# Reading a minibinder's interface with a Bacteroidota thioesterase

The binder covers a largely hydrophobic patch on a thioesterase from Bacteroidota, formed by helices and bordered by strands, loops and histidines. It is a minibinder of 67 residues, arranged in two helices.

Target sequence: MHENHFMNHLGFVVGKIEPGFIEGELRIEQHHKQQIGFLHGGVVATLADLAAGFASFTLVKKNQTVVTAEMKVSYLNPGLGPVAFCKGFVLKAGQKLIFAEAEIFTENNGILTLIAKGSATYAVIDTPV

Starting binder: MSLKERFNEIASKLFELKLELYELAEKIQESRDGEEAEELREEFREIHDRKQELKQEAKEIIRRMFQ

Co-folded model of the target and the binder:
């Protein structure tokens, strides 16, 4: 049984997950695009949120979780291509706040384009009931 | 199924559910029929609950990987 082939059928996939760091990719489909064919801004923001959020969550303790306190996304270039990549990484993990970033790229014919940057602050809280 | 494979199955579903909720919110805002709007809000609640369940499962998998 070849587990690798299972992952090829998913749209969004996390390829790397390490303490404070996430790499993922999205196979871009028509429903991810806005009317003129660029990646929808909401899709780009979702990639940033998931990448930075999961990266931050890898660093909290068993009885803790994170909630987004602030997220800013700067849209740098149109998202064009069959694939998007995201990186999420923690810059600083304090006891009450985690500061993280996300980088979103699209790839087309071997050329990567940085299309957005995310900057996030997460509050570290005790896990509710 | 491995922890990483299970995590990716959940993460892929979470991604698409977040996009569905966004789309439903737009439809609710645009609806002019009270019965249609209430049906859309019921769908939104169901998808939101599903998303919350998957989000907790994703977090538990991450805890098992690193904690």
């Amino acid at each position: 049984m070849h587990e690798n082939h299972f992952m090829n059928h998913l749209g969004f996939v996390v390829g790397k997950i390490e303490p404070g760091f996430i790499e993922g990719e999205l196979r871009i489909e028509q429903h991810h695009k806005q009317q003129i064919g660029f990646l929808h801004g909401g899709v780009v923001a979702t990639l940033a949120d998931l990448a930075a959020g999961f990266a931050s969550f890898t660093l909290v303790k068993k009885n803790q979780t994170v909630v987004t306190a602030e997220m800013k996304v700067s849209y740098l270039n149109p998202g064009l291509g069959p694939v998007a990549f995201c990186k999420g990484f923690v810059l600083k993990a304090g006891q009450k706040l985690i500061f993280a970033e996300a980088e979103i790229f699209t790839e087309n014919n071997g050329i990567l384009t940085l299309i957005a940057k995310g900057s996030a602050t997460y509050a570290v809280i005790d896990t509710p009931v | 199924m491995s922890l990483k494979e299970r995590f990716n199955e959940i993460a892929s579903k979470l991604f698409e559910l977040k996009l569905e909720l966004y789309e439903l919110a737009e439809k609710i805002q645009e609806s002019r029929d009270g019965e249609e709007a209430e049906e859309l809000r019921e769908e939104f609640r169901e998808i939101h609950d599903r998303k919350q369940e998957l989000k907790q499962e994703a977090k538990e998998i991450i805890r098992r990987m690193f904690q």

Every structure and binding effect here is computed; none is measured. Each trial is compared with the best design so far, called the parent sequence. Residues belong to the binder unless marked as the target's.

## Trial 1: Valine in place of Phe7, methionine in place of Phe15, glutamine in place of Arg63

Phe7 touches target Val14, Ile17 and Phe54. Phe15 fills a hydrophobic hollow including target Phe12, Leu26, Val43 and Leu50, and Arg63 hydrogen-bonds to target Lys62, Gln64 and Thr127. Would these substitutions help or hurt the interaction?

Prediction: Hurt. Val7 retains only target Val14, Met15 loses target Phe12, Leu26 and Leu50, and Gln63 finds other backbone partners. Thinner hydrophobic packing is a plausible cause.

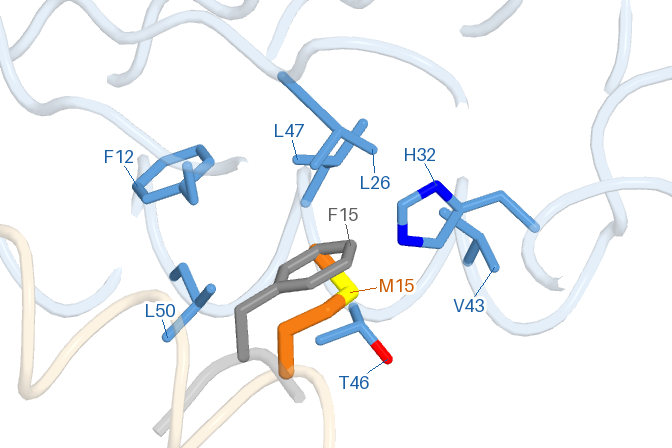
Methionine in place of Phe15 near target Phe12, Leu26 and Leu50, with the old side chain gray, the new orange and the target blue. Dashes in these pictures mark polar contacts in a single prediction; the text goes by what most predictions agree on, which may be fewer bonds.

## Trial 2: Methionine in place of Gln67

The terminal Gln67 hydrogen-bonds to the backbone of target Val60. In what direction, if any, would binding move?

Prediction: It stays about level. Met67 makes no lasting contact, suggesting that the bond contributes little. The parent sequence stands.

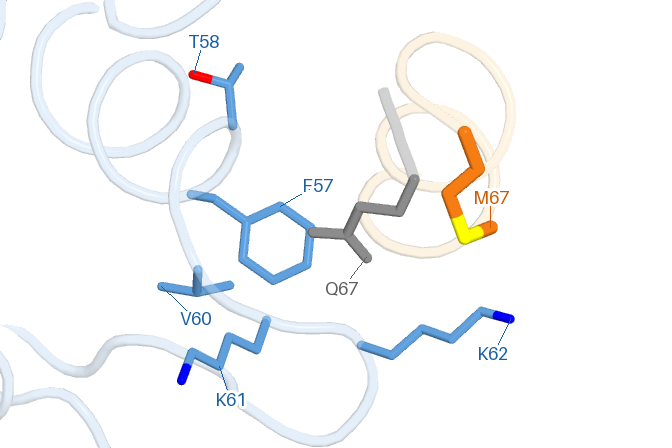
Methionine in place of Gln67 near target Val60 and Lys61.

## Trial 3: Proline in place of Ser12, arginine in place of Glu16, leucine in place of Met65

Ser12 touches target Leu10, Glu16 hydrogen-bonds to target His31 and His32, and Met65 meets target Ile17. Is this variant an improvement?

Prediction: No, a regression. Leu65 keeps its partner, but Arg16 leaves the histidines and Pro12 only grazes target Phe12. Proline, lacking a backbone NH, may also disturb the first helix.

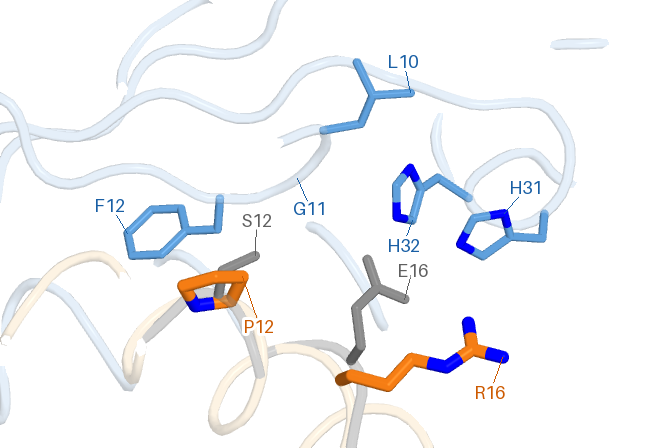
Proline in place of Ser12 and arginine in place of Glu16 near target Phe12, His31 and His32.

## Trial 4: Isoleucine in place of Lys4, leucine in place of Ala11, threonine in place of Phe66, tyrosine in place of Gln67

Lys4 and Gln67 bond to the target's backbone, Ala11 meets target Phe12, and Phe66 covers target Ile17, Glu18, Pro19 and Thr58. Does binding rise?

Prediction: No, it falls sharply. No reliable bound arrangement emerges. Leu11 may crowd the interface, while Thr66 offers less hydrophobic surface.

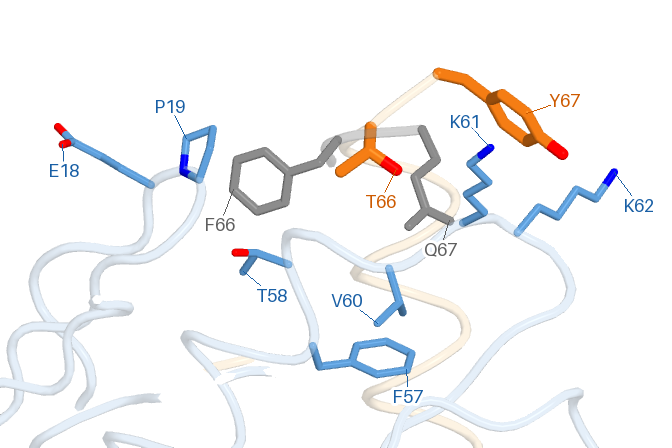
Threonine in place of Phe66 and tyrosine in place of Gln67, overlaid on the parent pose near target Pro19 and Val60.

## Trial 5: Methionine in place of Phe7, glutamine in place of Glu9, aspartate in place of Ser12, valine in place of Leu14

Phe7 and Leu14 face target Phe54, while Glu9 and Ser12 border target Leu10; Glu9 and Leu14 make only glancing contact. Do these substitutions damage the interface?

Prediction: Yes, binding likely suffers badly. The binder's placement becomes uncertain. Aspartate and valine both favor helices poorly, which might contribute.

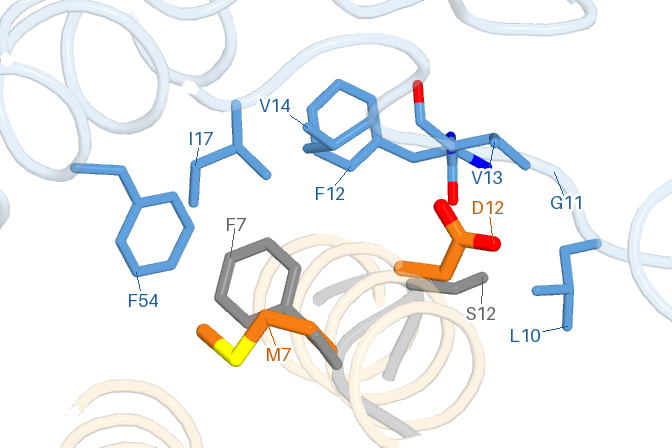
Methionine in place of Phe7 and aspartate in place of Ser12, overlaid on the parent pose near target Leu10 and Phe54.

## Trial 6: Tyrosine in place of Phe7, threonine in place of Leu14, methionine in place of Glu16, lysine in place of Arg63

Phe7 and Leu14 face hydrophobic target surface, Glu16 pairs with the target histidines, and Arg63 rests on target Phe57. Would this set help or hurt?

Prediction: Hurt, severely. No dependable complex forms in the model. Tyr7 and Thr14 may place hydroxyls where burial is costly.

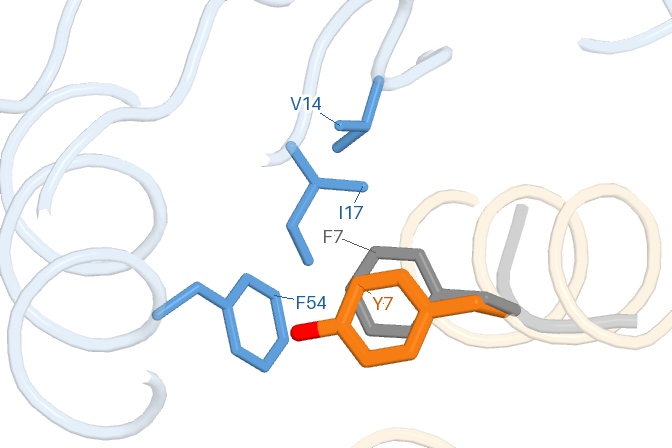
Tyrosine in place of Phe7, overlaid on the parent pose near target Val14, Ile17 and Phe54.

## Trial 7: Aspartate in place of Glu16

Glu16 hydrogen-bonds to target His31 and His32. Which way, if any, does binding move?

Prediction: Neither way, appreciably. The shorter aspartate loses steady contact, so these bonds appear dispensable and probably do not explain trial 3 alone. Glu16 stays.

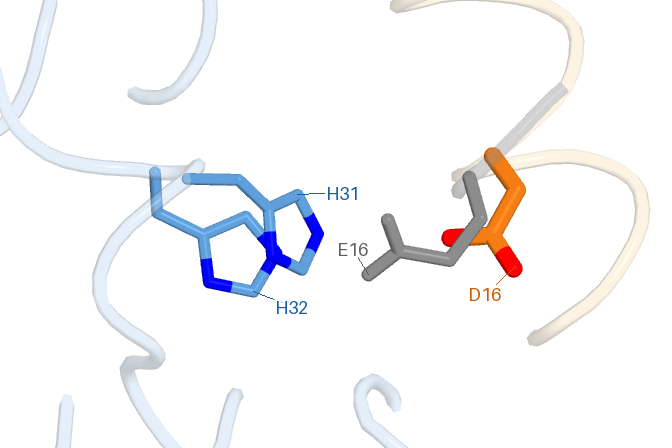
Aspartate in place of Glu16 near target His31 and His32.

## Trial 8: Arginine in place of Asn8, isoleucine in place of Phe15, tyrosine in place of Ala58, glutamate in place of Ile62

Asn8 bonds to the backbone of target Val14, Phe15 occupies the hollow, and Ala58 and Ile62 lie against target Phe54. Does this variant improve binding?

Prediction: No, a large regression. Its position is unresolved. Glu62 could bury a charge, and Tyr58 may not fit.

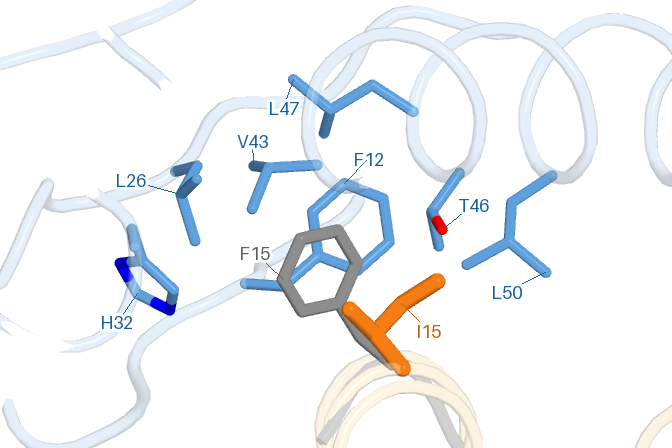
Isoleucine in place of Phe15, overlaid on the parent pose near target Phe12, Val43 and Leu50.

## Trial 9: Isoleucine in place of Phe15

Phe15 contacts target Phe12, Leu26, Val43, Thr46, Leu47 and Leu50. Does binding rise with this substitution alone?

Prediction: Yes, it rises. Ile15 keeps all those partners except Leu47, and Ala11 now reaches target Leu50. A compact, branched side chain may seat the helix better than either the ring or trial 1's flexible methionine. Trial 8's loss therefore probably involves its other substitutions. This becomes the parent sequence.

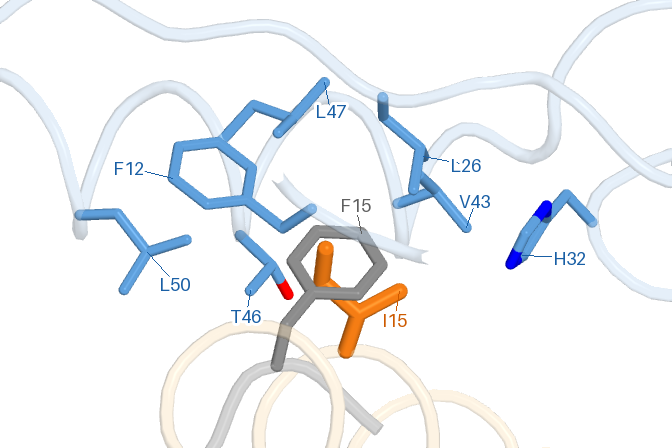
Isoleucine in place of Phe15 near target Phe12, Leu26 and Leu50.

## Trial 10: Glutamate in place of Leu19, arginine in place of Lys55, arginine in place of Lys59

Leu19 touches target His31, His32, His40 and Val43. Lys55 forms a salt bridge with target Asp49, and Lys59 lies across target Phe54 and Phe57. Is the interface damaged?

Prediction: Yes, binding likely suffers greatly. The model cannot place the binder reliably. Both arginines preserve charge, making Glu19 beside target Val43 the more natural suspect.

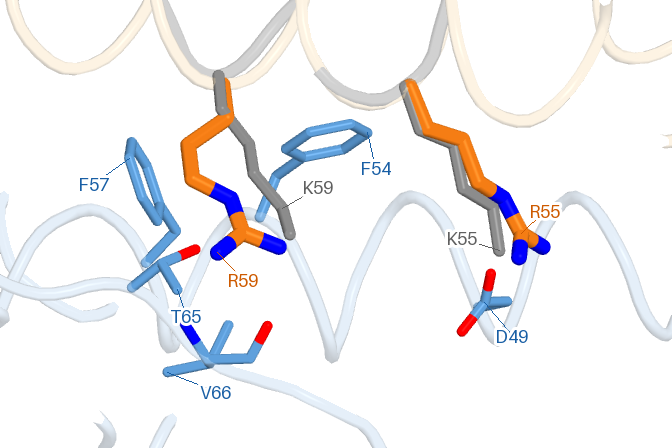
Arginines in place of Lys55 and Lys59, overlaid on the parent pose near target Asp49 and Phe57.

## Trial 11: Glutamine in place of Tyr22, tryptophan in place of Ala58, isoleucine in place of Phe66

Tyr22 touches target His40 and Gly42, Ala58 meets target Phe54, and Phe66 covers target Pro19. Would these substitutions help or hurt?

Prediction: Hurt, considerably. No convincing pose remains. As in trial 8, a large ring at 58 may collide with the target.

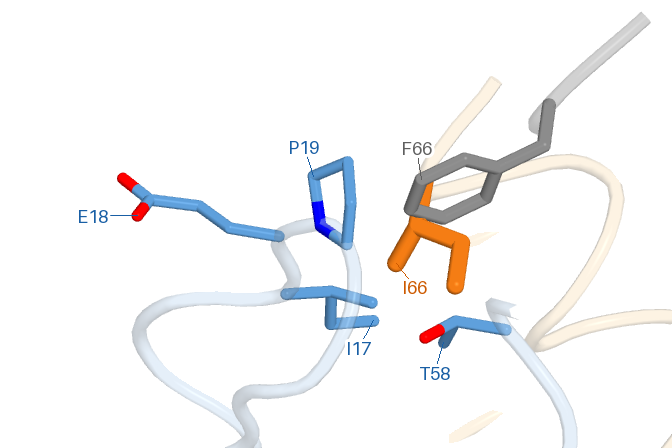
Isoleucine in place of Phe66, overlaid on the parent pose near target Ile17 and Pro19.

## Trial 12: Serine in place of Asn8

Asn8 touches target Phe12 and Val13 and bonds to the backbone of target Val14. Where does binding go?

Prediction: It stays roughly put. Ser8 loses target Phe12 but preserves the rest, so a smaller polar residue seems sufficient. The parent sequence is unchanged.

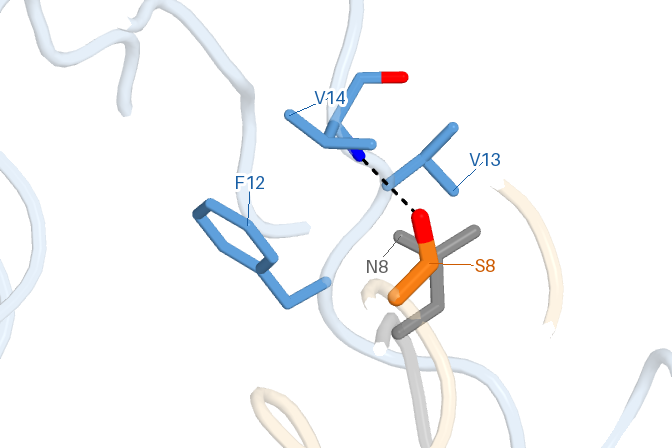
Serine in place of Asn8 near target Val13 and Val14.

## Trial 13: Isoleucine in place of Leu14

Leu14 brushes target Thr46 and Leu50. Is this substitution an improvement?

Prediction: No; binding is about the same. Ile14 settles against target Leu50 while Ala11 loses it, perhaps an even exchange. Leu14 stays.

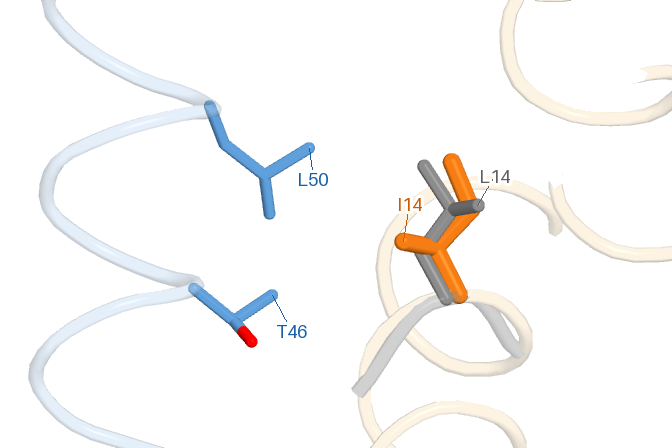
Isoleucine in place of Leu14 near target Thr46 and Leu50.

## Trial 14: Glutamine in place of Lys4, alanine in place of Glu5, valine in place of Leu14, glutamate in place of Leu19

Lys4 bonds to the backbone of target Gly15, and Glu5 has no steady partner. Leu14 grazes target Leu50, and Leu19 touches target Val43 and nearby histidines. Does binding rise?

Prediction: No, it drops steeply. The pose is again unreliable. Val14 and Glu19 each recur from earlier large losses, but neither is tested alone.

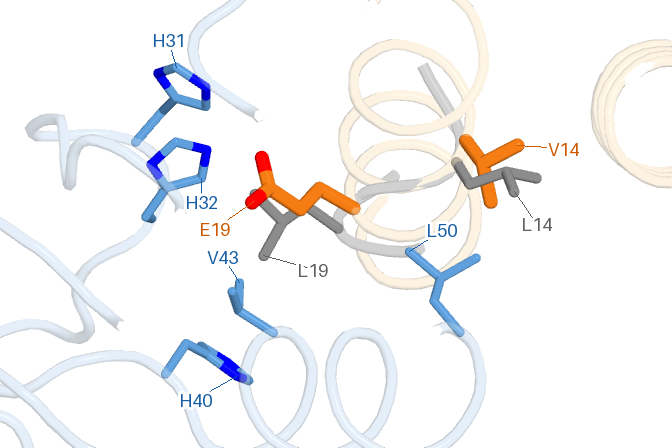
Valine in place of Leu14 and glutamate in place of Leu19 near target Val43 and Leu50.

## Trial 15: Leucine in place of Phe7, serine in place of Asn8, methionine in place of Glu20, glycine in place of Glu35

Phe7 touches target Val14 and Phe54, Asn8 bonds to target Val14, and neither glutamate makes lasting contact. Do these substitutions damage the interface?

Prediction: No, they likely benefit binding. Leu7 and Ser8 preserve those interactions, while Met20 and Gly35 remain uninvolved. Lys13 gains target Met7, and Leu14 gains target Leu50. The first helix may sit better, though the contacts single out no cause. All four carry forward.

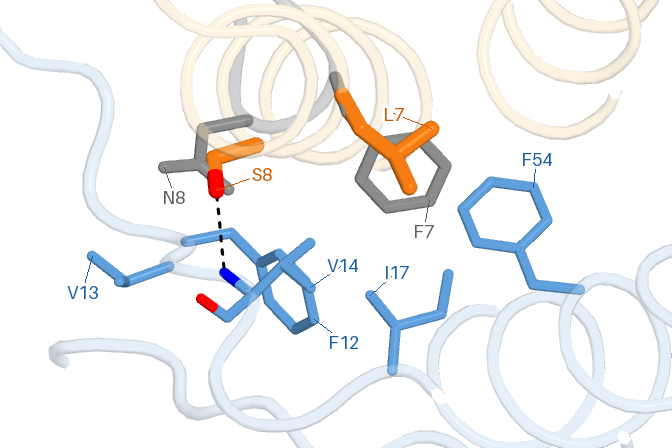
Leucine in place of Phe7 and serine in place of Asn8 near target Val14 and Phe54.

## Trial 16: Alanine in place of Asp49, arginine in place of Lys55, aspartate in place of Arg63

Binder Asp49 has no steady partner, Lys55 pairs with the target's own Asp49, and Arg63 bonds to the backbone around target Lys62. Would this set help or hurt?

Prediction: Neither, really. Arg55 trades the salt bridge for packing on target Phe57 and a bond to the backbone of target Val66. Asp63 only touches target Lys62, and Ala49 stays clear. Gains and losses may cancel; the parent sequence stands.

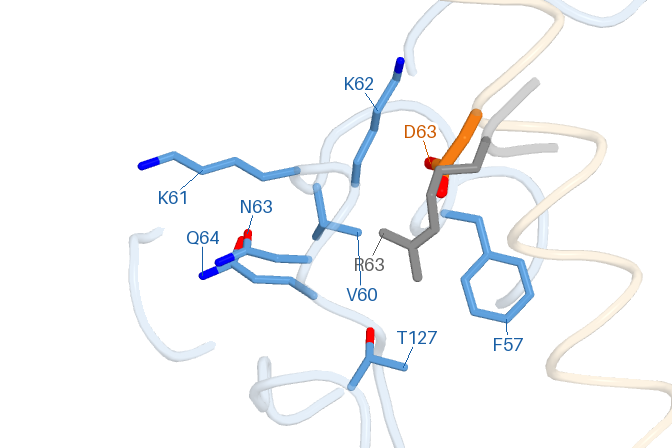
Aspartate in place of Arg63 near target Lys61, Lys62 and Gln64.

## Trial 17: Threonine in place of Leu7, threonine in place of Ser12, phenylalanine in place of Ile15, glutamine in place of Glu16

Leu7 meets target Val14 and Phe54, Ser12 bonds to the backbone of target Phe12, Ile15 fills the hollow, and Glu16 engages the target histidines. Which way does binding move?

Prediction: Far downward. No trustworthy pose emerges. Restoring Phe15 reverses an earlier gain, and polar Thr7 may compound that.

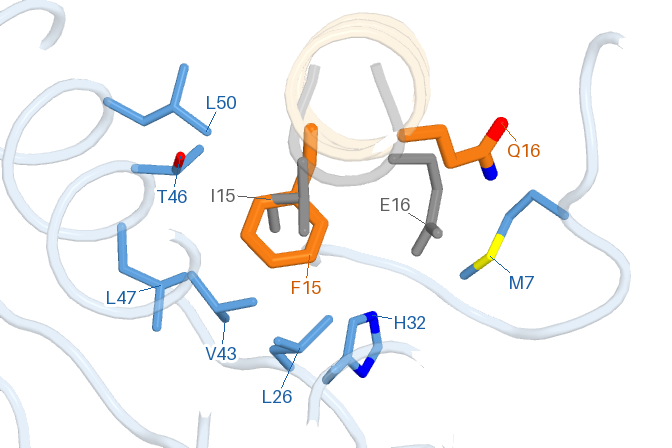
Phenylalanine in place of Ile15 and glutamine in place of Glu16 near target His32, Val43 and Leu50.

## Trial 18: Threonine in place of Ser12, arginine in place of Lys55, leucine in place of Phe66

Ser12 touches target Leu10 and bonds to target Phe12, Lys55 pairs with target Asp49, and Phe66 covers target Ile17, Glu18, Pro19 and Thr58. Is this variant an improvement?

Prediction: Yes, an improvement. Thr12 keeps the bond and meets target Gly11, Arg55 repeats its trial 16 contacts, and Leu66 retains the ring's partners. Ala11 gains target Leu50 and Phe54, suggesting snugger central packing. No substitution earns sole credit, and all three carry forward.

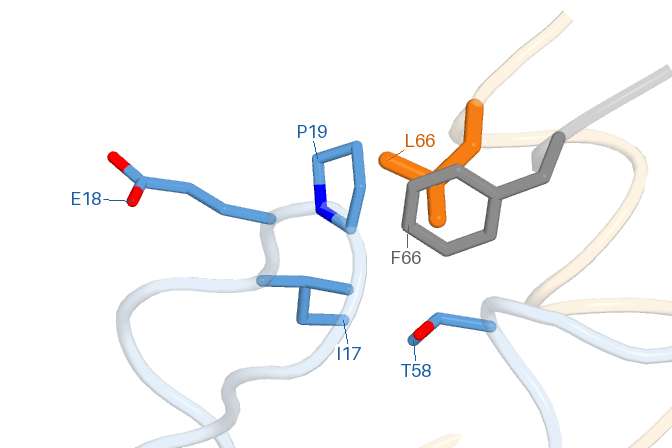
Leucine in place of Phe66 near target Ile17, Pro19 and Thr58.

## Trial 19: Isoleucine in place of Glu5, methionine in place of Ser8, isoleucine in place of Thr12, valine in place of Tyr22

Glu5 has no steady partner, Ser8 and Thr12 bond to the backbone of target Val14 and Phe12, and Tyr22 touches target Gly42. Does binding rise?

Prediction: No, it falls heavily. The bound arrangement becomes uncertain. Nonpolar side chains at 8 and 12 probably leave the target's strand edge without hydrogen-bond partners.

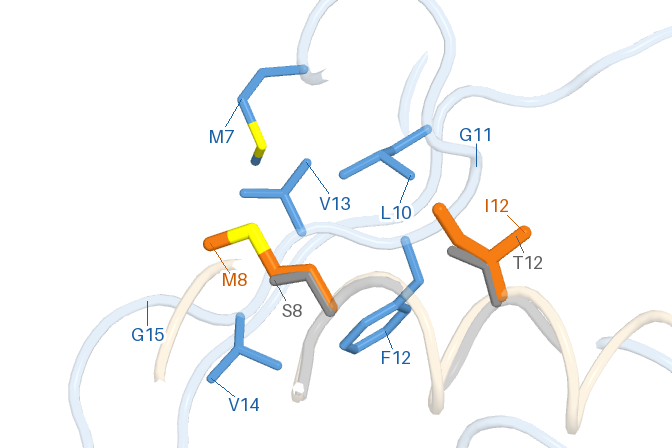
Methionine in place of Ser8 and isoleucine in place of Thr12, overlaid on the parent pose near target Phe12 and Val14.

## What this target wants

The best design comes from trial 18. It has a confidently modelled interface and is predicted to bind far better than the starting binder.

Final binder: MSLKERLSEIATKLIELKLMLYELAEKIQESRDGGEAEELREEFREIHDRKQELRQEAKEIIRRMLQ

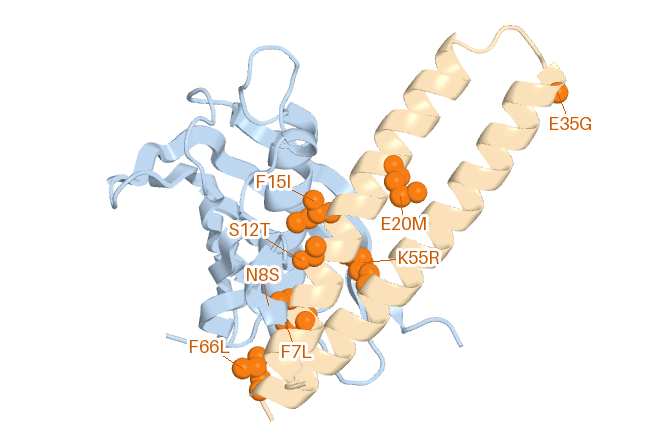
The final complex, with the target pale blue, the binder pale orange and side chains that differ from the start as orange spheres.

The predictions favor moderately sized aliphatic side chains on the hydrophobic patch: Leu7 against target Val14 and Phe54, Ile15 in the hollow, Leu19 on target Val43, Ile62 on target Phe54 and Phe57, and Leu66 on target Ile17 and Pro19. Of these, only Ile15 shows a predicted gain in isolation.

They also favor alanine at the close-packed positions 11 and 58, and small hydrogen-bonding residues at 8 and 12 along the target's backbone. Arg55 and Lys59 suit target Phe57, offering long stems for packing and polar tips for nearby backbone. Positions 16 and 67 appear more forgiving.

The predictions argue against bulk at 11 or 58, charge at 19 or 62, polar groups at 7 or 14, proline at 12, and nonpolar replacements at 8 and 12. These warnings come from combined substitutions, so each remains an inference.